# Mutations in an antibody Fv modelled against sporulation lipoprotein YhcN/YlaJ

The starting design was an antibody Fv that sat with both its heavy and light chains against the sporulation lipoprotein YhcN/YlaJ from Bacillaceae. All structures and binding effects described here were predicted by computation, and none was measured in an experiment.

Target sequence: MKGFISGMIVLCLLAGCQNLTGATPDVKPMQLQENAIIIQDQADEAKKIVLSMEEVVEIKGVSDNDDNIYLAPRVKHFDRFRLKEIRKTGFDSVKKRYPDATVFLSTDQKIFMELEKLEKELKNRTISEQRLKKELKKLEDMMKG

Starting design: VH: QVQLQESGPGLVKPSETLSLTCTVSGFSVSKSNWHWVRQAPGKGLEWLGVILSKGSTNYNTPFTSRLTISVDTSKNQFSLKLSSVTAADTAVYYCARFKTGDGGHWGQGTLVTVSS VL: EIVLTQSPDFQSVTPKEKVTITCRASQSIIRLLHWYQQKPDQSPKLLIKHAILLLSGIPSRFSGSGSGTDFTLTINSLEAEDAATYYCQQRFEAIRTFGQGTKLEIK

Predicted starting complex, target first:
């Protein structure tokens, strides 16, 4: 980071230039890898991959012990007309990294909120593997119909 | 009850193409990813490559110029072709599905000998 | 390419002893490491997924531990049927790799 350029960038961002890019401040994806009973390593990495897409501003996601990965990105307001393309790109990027995983990716806000609830339960260790599988099956059915 | 069975010639001449087929039972070949792994006599397991359900492939680096993995949905099969073989390609060849939820599935393996 | 190095390559063991096999990865693979057992003339069999999770139907004497670069497979009280070659496998990146194997024989 170069001194004079960094000073101009910081001033611009403080004076509202942070909002001139049309992006909301990035929200770090919740990292769940400390849950040793229900392994979240694949979801944690998949969330980083999808969040690296320019169109994605926030992501929720979980995985189970059977290589099923469930993801819900939140997309920039002006990119919502391209949701099918964004879902395909996100899905393909995760499948390239984890070709043997089953990937469920949705841009539906209700799915986003349900995954957010599951992330909190996993972090707080208030959900069993059996209950997680049941809840994920419900989400999978919602994505299909 | 997913089952995998390798088939193909057990003897291949040097410089020719090794060709194997894996027949999939109890599951649609179009709905999963399929792997080839080999094991030279007395040696360890060597991953060769995978074909994804959408048809794209990833090959282990030493094999990128010689290996082709393909799918035949009408026969519910996937195949391996390895060109320009040498004695170093003598191995037991396995087809496999790497799904950890059910432990995955492997064929029984078929020995292919590369010899004059 | 992620290289997996197992230790030991070979071990002759007495029944009921505790056996420890290690696998070291050339870079962090978090817990995306799996353990296989292969008996002579058989296909490999998955024992442990995600470094620590025992597959259904695998005896409880088998366990796995580790994260990052260093992983261990433990057989707490070896039985004669455990004579086999054991492989670690990483699924951290698209190109999969196996360790070179650890052969266990019964004295």
């Amino acid at each position: 980071m170069k001194g004079f350029i960094s000073g101009m960038i910081v001033l611009c961002l403080l004076a509202g230039c942070q909002n001139l890019t049309g992006a909301t401040p990035d929200v770090k994806p919740m990292q769940l890898q400390e849950n040793a009973i229900i392994i979240q390593d694949q979801a944690d990495e998949a969330k980083k991959i999808v969040l690296s897409m320019e169109e994605v501003v926030e992501i929720k996601g979980v995985s189970d012990n059977d290589d099923n990965i469930y993801l819900a990105p939140r997309v920039k307001h002006f990119d919502r007309f391209r949701l099918k393309e964004i879902r395909k790109t996100g899905f393909d990027s995760v499948k390239k990294r984890y070709p043997d995983a089953t990937v469920f990716l949705s841009t539906d806000q209700k799915i986003f909120m349900e995954l957010e609830k599951l992330e909190k339960e996993l972090k707080n260790r208030t959900i069993s593997e059996q209950r997680l599988k049941k809840e994920l099956k419900k989400l999978e059915d919602m994505m299909k119909g | 009850q997913v089952q995998l069975q390798e088939s193909g010639p057990g003897l291949v001449k040097p410089s020719e193409t090794l060709s194997l087929t894996c027949t999939v039972s109890g599951f649609s070949v179009s709905k999963s990813n399929w792997h080839w792994v080999r094991q030279a006599p007395g040696k360890g397991l060597e991953w060769l490559g995978v074909i994804l359900s959408k048809g794209s492939t990833n090959y282990n680096t030493p094999f990128t110029s010689r290996l082709t993995i393909s799918v035949d949905t009408s026969k519910n099969q996937f195949s391996l072709k390895l060109s320009s073989v040498t004695a170093a390609d003598t191995a037991v060849y396995y087809c496999a599905r790497f799904k950890t939820g059910d432990g995955g599935h492997w064929g029984q393996g078929t020995l292919v000998t590369v010899s004059s | 390419e992620i290289v997996l190095t197992q230790s030991p390559d070979f071990q002759s063991v007495t029944p009921k002893e505790k056996v420890t096999i290690t696998c070291r990865a050339s870079q962090s693979i978090i817990r995306l490491l799996h353990w296989y057992q292969q008996k002579p003339d058989q296909s490999p069999k998955l024992l442990i997924k995600h470094a620590i999770l025992l597959l259904s139907g695998i005896p409880s004497r088998f366990s796995g531990s580790g994260s990052g670069t260093d992983f261990t497979l433990t057989i707490n009280s070896l039985e004669a049927e455990d004579a086999a070659t054991y492989y670690c496998q990483q699924r951290f990146e698209a190109i999969r790799t196996f360790g070179q194997g650890t052969k266990l024989e019964i004295k």

Residues are numbered sequentially along each chain, without an antibody numbering scheme.

The light chain covered the target around I39, D41 and Q42, using light I30, R31 and L32 from CDR-L1 and light H50, I52 and L53 from CDR-L2. Light K49 and heavy K99 and T100 made polar contacts along the acidic target stretch from N65 to N68. Heavy N33, H35 and L52, together with light F92 and R96, gathered around the target segment from R97 to D100.

Each candidate was made from, and compared with, the best design up to that point, called the reference.

## Light L53G

With light L53G, predicted binding was much weaker. The leucine, in CDR-L2, had rested against target I39 and N65, spanning two loops. The glycine variant could not be placed reliably on the target, so its contacts were unknown. Glycine has no side chain and loosens the backbone, and either effect could have undermined this part of the interface. The starting design remained the reference.

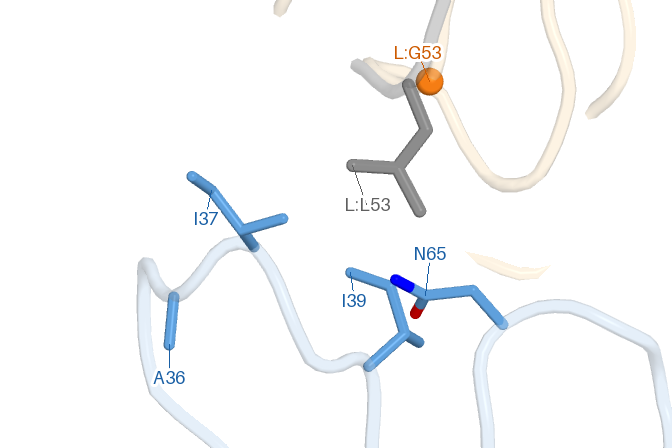
Light L53G near target A36, I37, I39 and N65, with the old side chain in gray, the new residue in orange and target residues in blue. Only one of the repeated predictions is pictured each time, with dashes for its possible hydrogen bonds; the text follows the consensus of the predictions, so the two can differ.

## Heavy G101S

Heavy G101S left the modelled interface about as good as before. The glycine in CDR-H3 had only grazed target D66, whereas serine settled against it. Elsewhere, light I30 reached target E45, while heavy K99 lost its hydrogen bond to target N68 and light K49 its packing against target N65. The gains and losses may have offset each other, and the mutation was not kept.

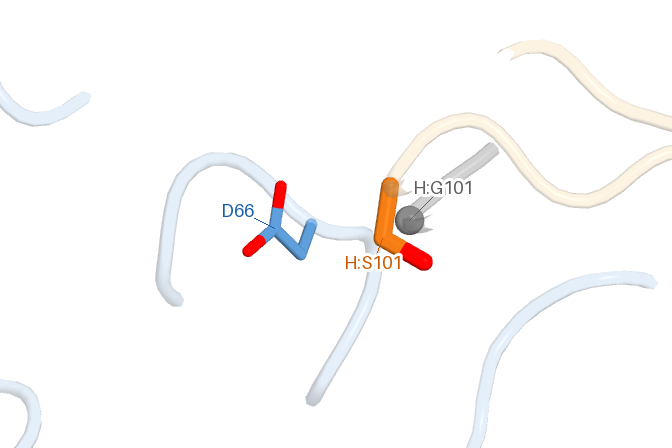
Heavy G101S beside target D66.

## Heavy F98R

The calculation neither favored nor disfavored heavy F98R. At this CDR-H3 position, arginine made fuller contact with target D100 than phenylalanine had, although no salt bridge appeared. Heavy V50 also met target P99, heavy N58 hydrogen-bonded to the backbone of target K96, and light I30 reached target E45. In exchange, heavy K99 lost its bond to target N68, and light K49 and F92 lost packing against target N65 and R97, respectively. A positive charge beside an aspartate thus brought no net benefit, and phenylalanine stayed.

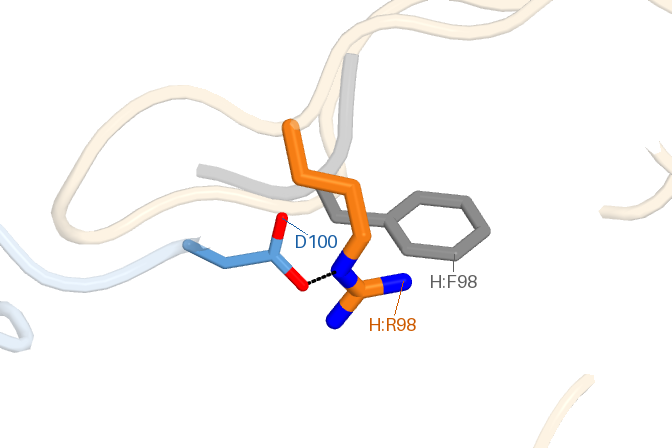
Heavy F98R beside target D100.

## Light L53Y

Light L53Y was disfavored by the calculation. Tyrosine preserved the leucine's contacts with target I39 and N65 and added hydrogen bonds to the backbone of target I37 and I39. Light I30 and R31 gained contacts too. The bond from heavy K99 to target N68 disappeared, but that had also happened in the neutral candidates, so the contacts did not explain the result. One possibility is that fitting a larger, more polar ring cost more than its hydrogen bonds returned. Leucine was retained.

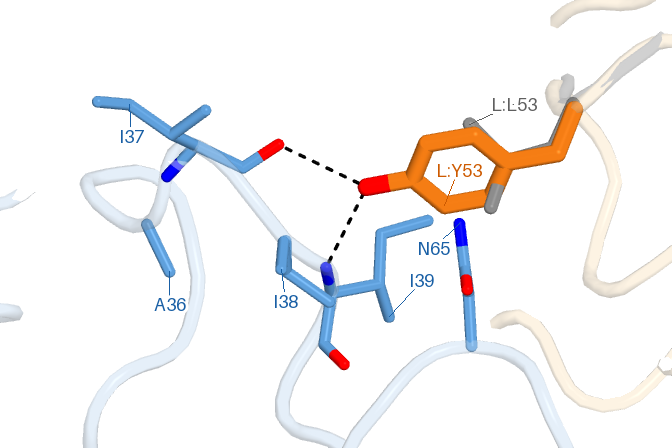
Light L53Y with target A36, I37, I38, I39 and N65.

## Light K49L

The light K49L candidate was expected to be a far weaker binder. Although a framework residue, the lysine had lain against target N65, hydrogen-bonded to its backbone and formed a salt bridge with target D66. No dependable binding arrangement emerged with leucine. Its side chain can supply neither a charge nor a hydrogen bond, which suggests that the lysine's amino group helped anchor the acidic loop. The mutation was dropped.

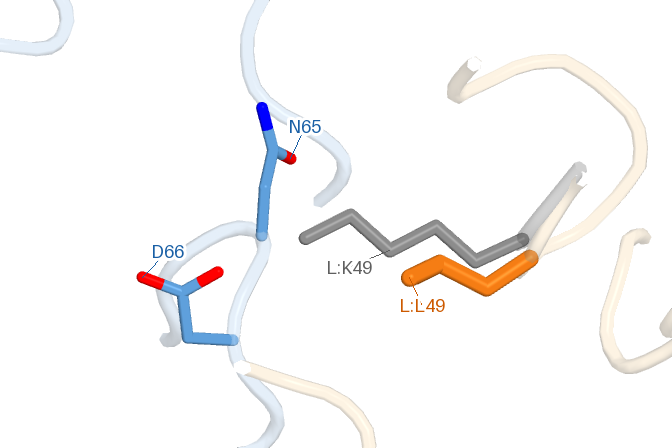
Light K49L near target N65 and D66, with the variant laid onto the earlier design's pose.

## Light I30L

The modelled interface improved with light I30L. Isoleucine at this CDR-L1 position had contacted target D41, while leucine touched both D41 and E45, a turn further along the helix. The two side chains are the same size but branch differently, so the benefit probably came from shape. Next door, light R31 exchanged its salt bridge with target D41 for a hydrogen bond made through its own backbone. This candidate became the reference.

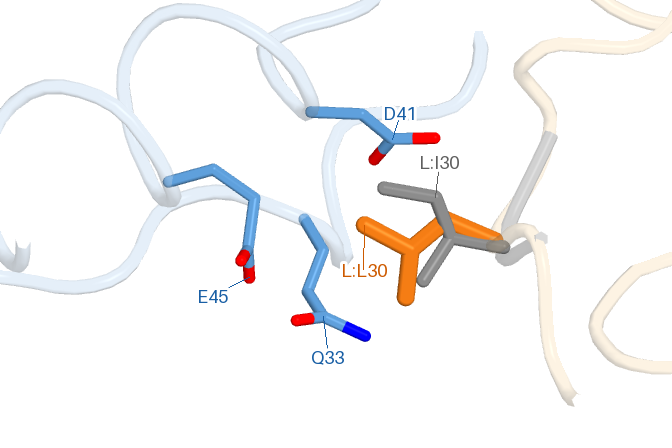
Light I30L with target Q33, D41 and E45.

## Light R31N

Predicted binding became much weaker with light R31N. In the reference, this CDR-L1 arginine leaned on target A36 and its backbone bonded to target D41. The asparagine variant yielded no trustworthy placement. Asparagine is shorter and uncharged, so it may have lacked either the reach to the target loop or a general attraction to the nearby acidic surface. Arginine was kept.

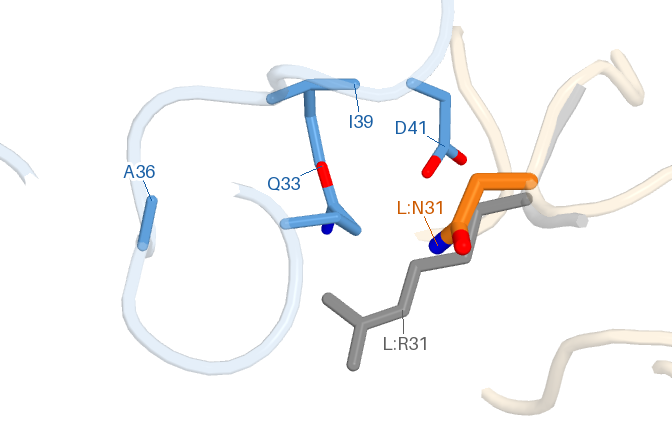
Light R31N with target Q33, A36, I39 and D41.

## Light R91Y

Light R91Y made little difference to predicted binding. The CDR-L3 arginine had only brushed target D67 and Y98, and tyrosine instead lay against target Q42. Light H50 traded its hydrogen bond to target D67 for packing and a backbone bond at target N65, and heavy T100 lost its packing against target D67. The contacts seemed to have been redistributed without overall gain, and the reference stood.

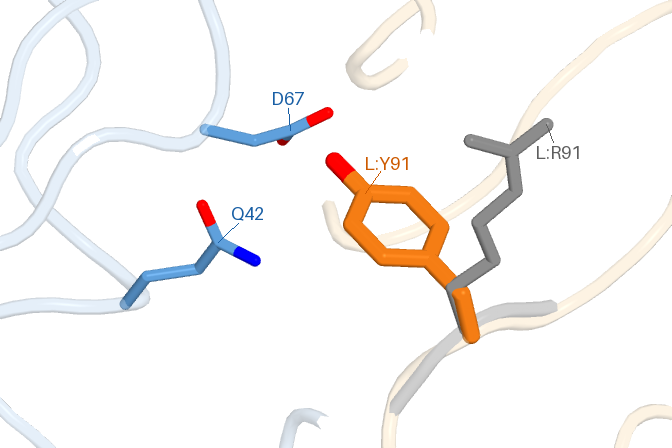
Light R91Y with target Q42 and D67.

## Heavy S53E

Heavy S53E was favored by the calculation. Neither serine nor glutamate at this CDR-H2 position held a consistent contact with the target. The differences lay elsewhere: light R31 met target I39, light K49 gained a salt bridge with target D67, and heavy T100 ceased to pack against that aspartate. An indirect or longer-range electrostatic effect was possible, but no direct contact accounted for the improvement. The mutation joined light I30L in the reference.

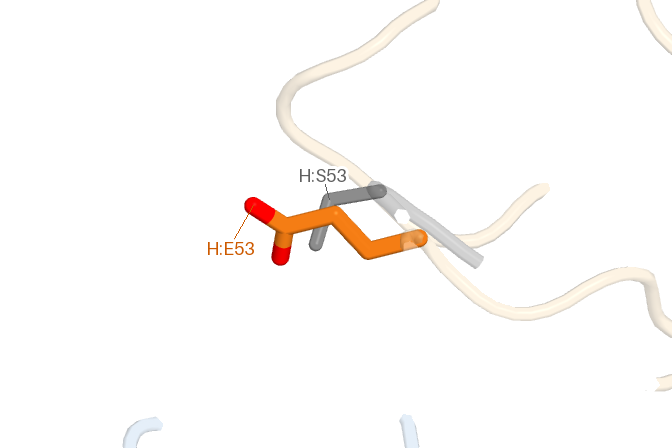
Heavy S53E, with no target residue close enough to be drawn.

## Light L32N

The modelled interface deteriorated sharply with light L32N. The CDR-L1 leucine had nestled among target D41, Q42 and Y98, linking the helix to the loop that carries P99. Asparagine made only glancing contact with target R97 and Y98. Light L30 also lost target E45, light H50 lost target Q42, and light K49 lost its salt bridge to target D67, although heavy T100 regained packing there. A polar amide was probably a poor substitute for a hydrophobic side chain beside the tyrosine ring. Leucine stayed.

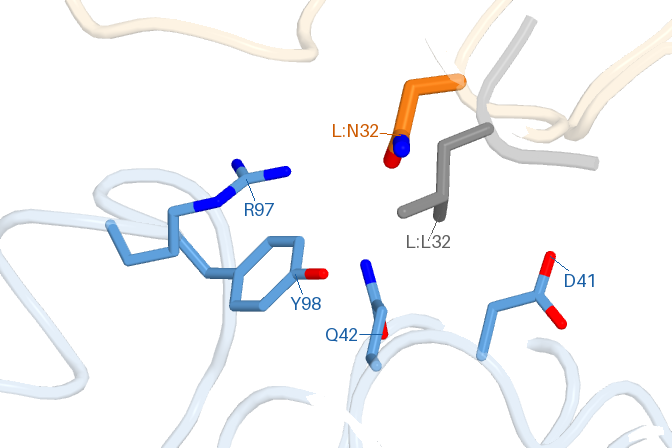
Light L32N among target D41, Q42, R97 and Y98.

## Light R96I

Light R96I was expected to give a weaker binder. The CDR-L3 arginine had both lain against target P99 and formed a salt bridge with target D100, whereas isoleucine scarcely reached D100. At target D67, heavy T100 gained packing and light K49 lost its salt bridge. The position appeared to suit a long, positive side chain that could pass along the proline and pair with the aspartate. The mutation was not carried forward.

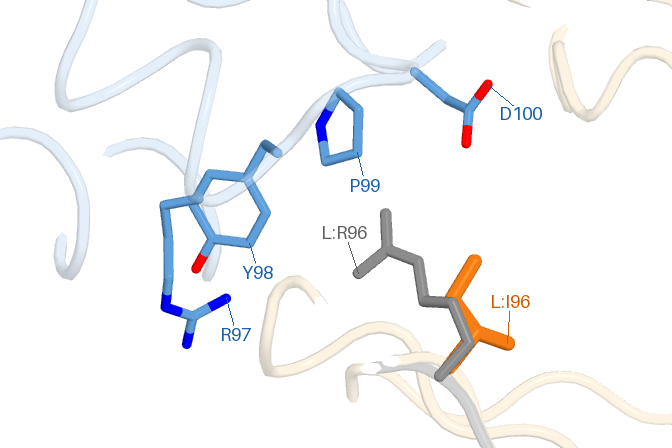
Light R96I with target R97, Y98, P99 and D100.

## Light R31L

The calculation strongly disfavored light R31L. Leucine kept the hydrogen bond from its backbone to target D41, but its side chain lay on D41, where arginine's had rested on target I39. Light L32 lost contact with target D41, light H50 lost target Q42, and light K49 lost its salt bridge to target D67. New contacts from heavy K99 and T100 to the target stretch from D66 to N68 did not compensate. Since both a polar and a hydrophobic replacement had fared badly, arginine's length or charge probably mattered, and it was retained.

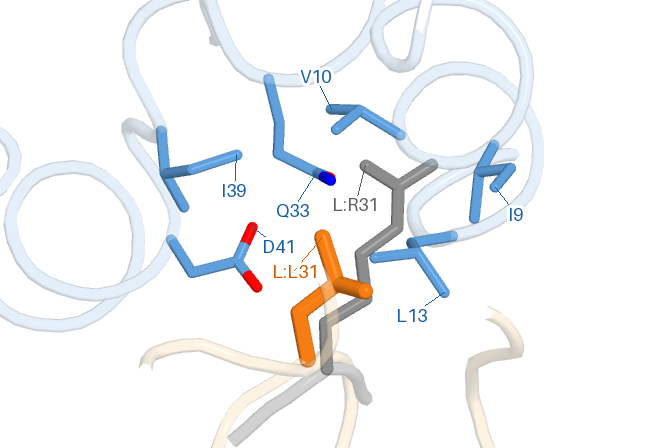
Light R31L with target residues including Q33, I39 and D41, with the old binder laid onto the new pose.

## Heavy N33A

Predicted binding was stronger with heavy N33A. The CDR-H1 asparagine had touched target P99 and hydrogen-bonded to its backbone, and alanine kept only the packing. CDR-H2 engaged more fully: heavy V50 met target P99, heavy L52 met target K95, and the previously introduced heavy E53 formed a salt bridge with K95. Meanwhile, light K49 and H50 lost their polar contacts with target D67, and H50 also lost target Q42. The smaller side chain may have let the heavy chain settle closer, outweighing those losses. This candidate became the reference.

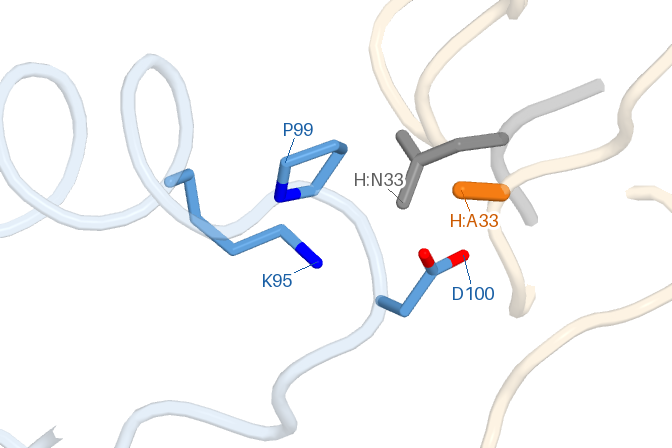
Heavy N33A with target K95, P99 and D100.

## Light L30R

Light L30R was expected to bind about as well as the reference. Arginine kept the leucine's packing against target D41 and E45, extended it to D44, formed salt bridges with these acids and hydrogen-bonded to target Q33. Light F92 and R96 also gained contacts, with target E45 and the backbone of target R97, respectively. However, the new positive charge lay close to target K48. That repulsion, along with the cost of stripping water from charged groups, may have cancelled the gains. Leucine was kept.

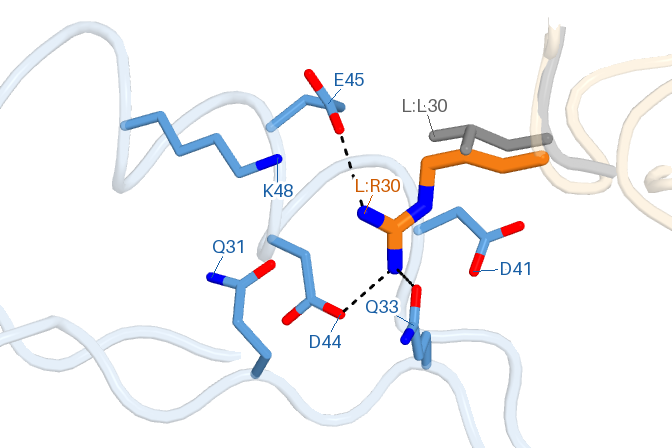
Light L30R with target Q31, Q33, D41, D44, E45 and K48.

## Light A94S

Predicted binding was essentially unchanged by light A94S. The CDR-L3 alanine had sat at the margin of target K96 and R97. Serine made firmer contact with R97, but its hydroxyl formed no hydrogen bond to the target, which may be why it added nothing. The mutation was not adopted.

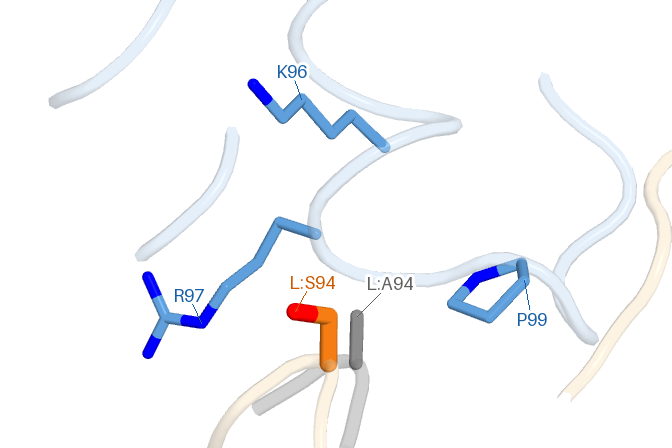
Light A94S near target K96, R97 and P99.

## Light I30L, heavy S53E and heavy N33A together

The best design overall carried light I30L, heavy S53E and heavy N33A. Its predicted binding was much stronger than that of the starting design, and its interface was modelled with confidence.

Final design: VH: QVQLQESGPGLVKPSETLSLTCTVSGFSVSKSAWHWVRQAPGKGLEWLGVILEKGSTNYNTPFTSRLTISVDTSKNQFSLKLSSVTAADTAVYYCARFKTGDGGHWGQGTLVTVSS VL: EIVLTQSPDFQSVTPKEKVTITCRASQSILRLLHWYQQKPDQSPKLLIKHAILLLSGIPSRFSGSGSGTDFTLTINSLEAEDAATYYCQQRFEAIRTFGQGTKLEIK

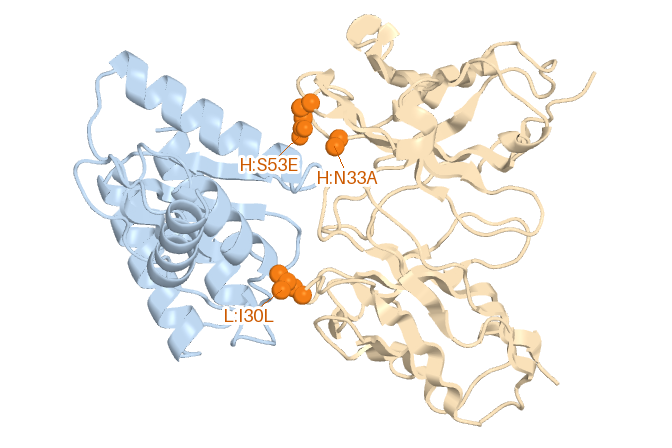
The whole final complex, with the target in pale blue, the binder in pale orange and the side chains changed by light I30L, heavy S53E and heavy N33A as orange spheres.

## What the predictions favored against this target

Around target I39, D41, Q42 and Y98, the predictions favored well-fitted aliphatic side chains, with leucine at light 30, 32 and 53, alongside a long, positive arginine at light 31. Arginine served about as well as leucine at light 30.

The target's acidic loops called for positive partners, namely light K49 for target D66 and light R96 for target D100. Heavy H35, K99 and T100 added hydrogen bonds in these regions, though they were never varied.

Beside target P99, a small alanine was preferred at heavy 33, with hydrophobic heavy V50 and L52 nearby. Glutamate was favored at heavy 53 and ultimately paired with target K95, while the untested heavy K54 paired with target D92.

The changes to avoid, by these predictions, were shorter, neutral replacements at light 31, 49 or 96, a polar amide at light 32, and glycine or tyrosine at light 53. Substitutions at the lightly engaged heavy 98 and 101 and light 91 and 94 were tolerated without benefit, so added contacts alone were a poor guide to stronger predicted binding.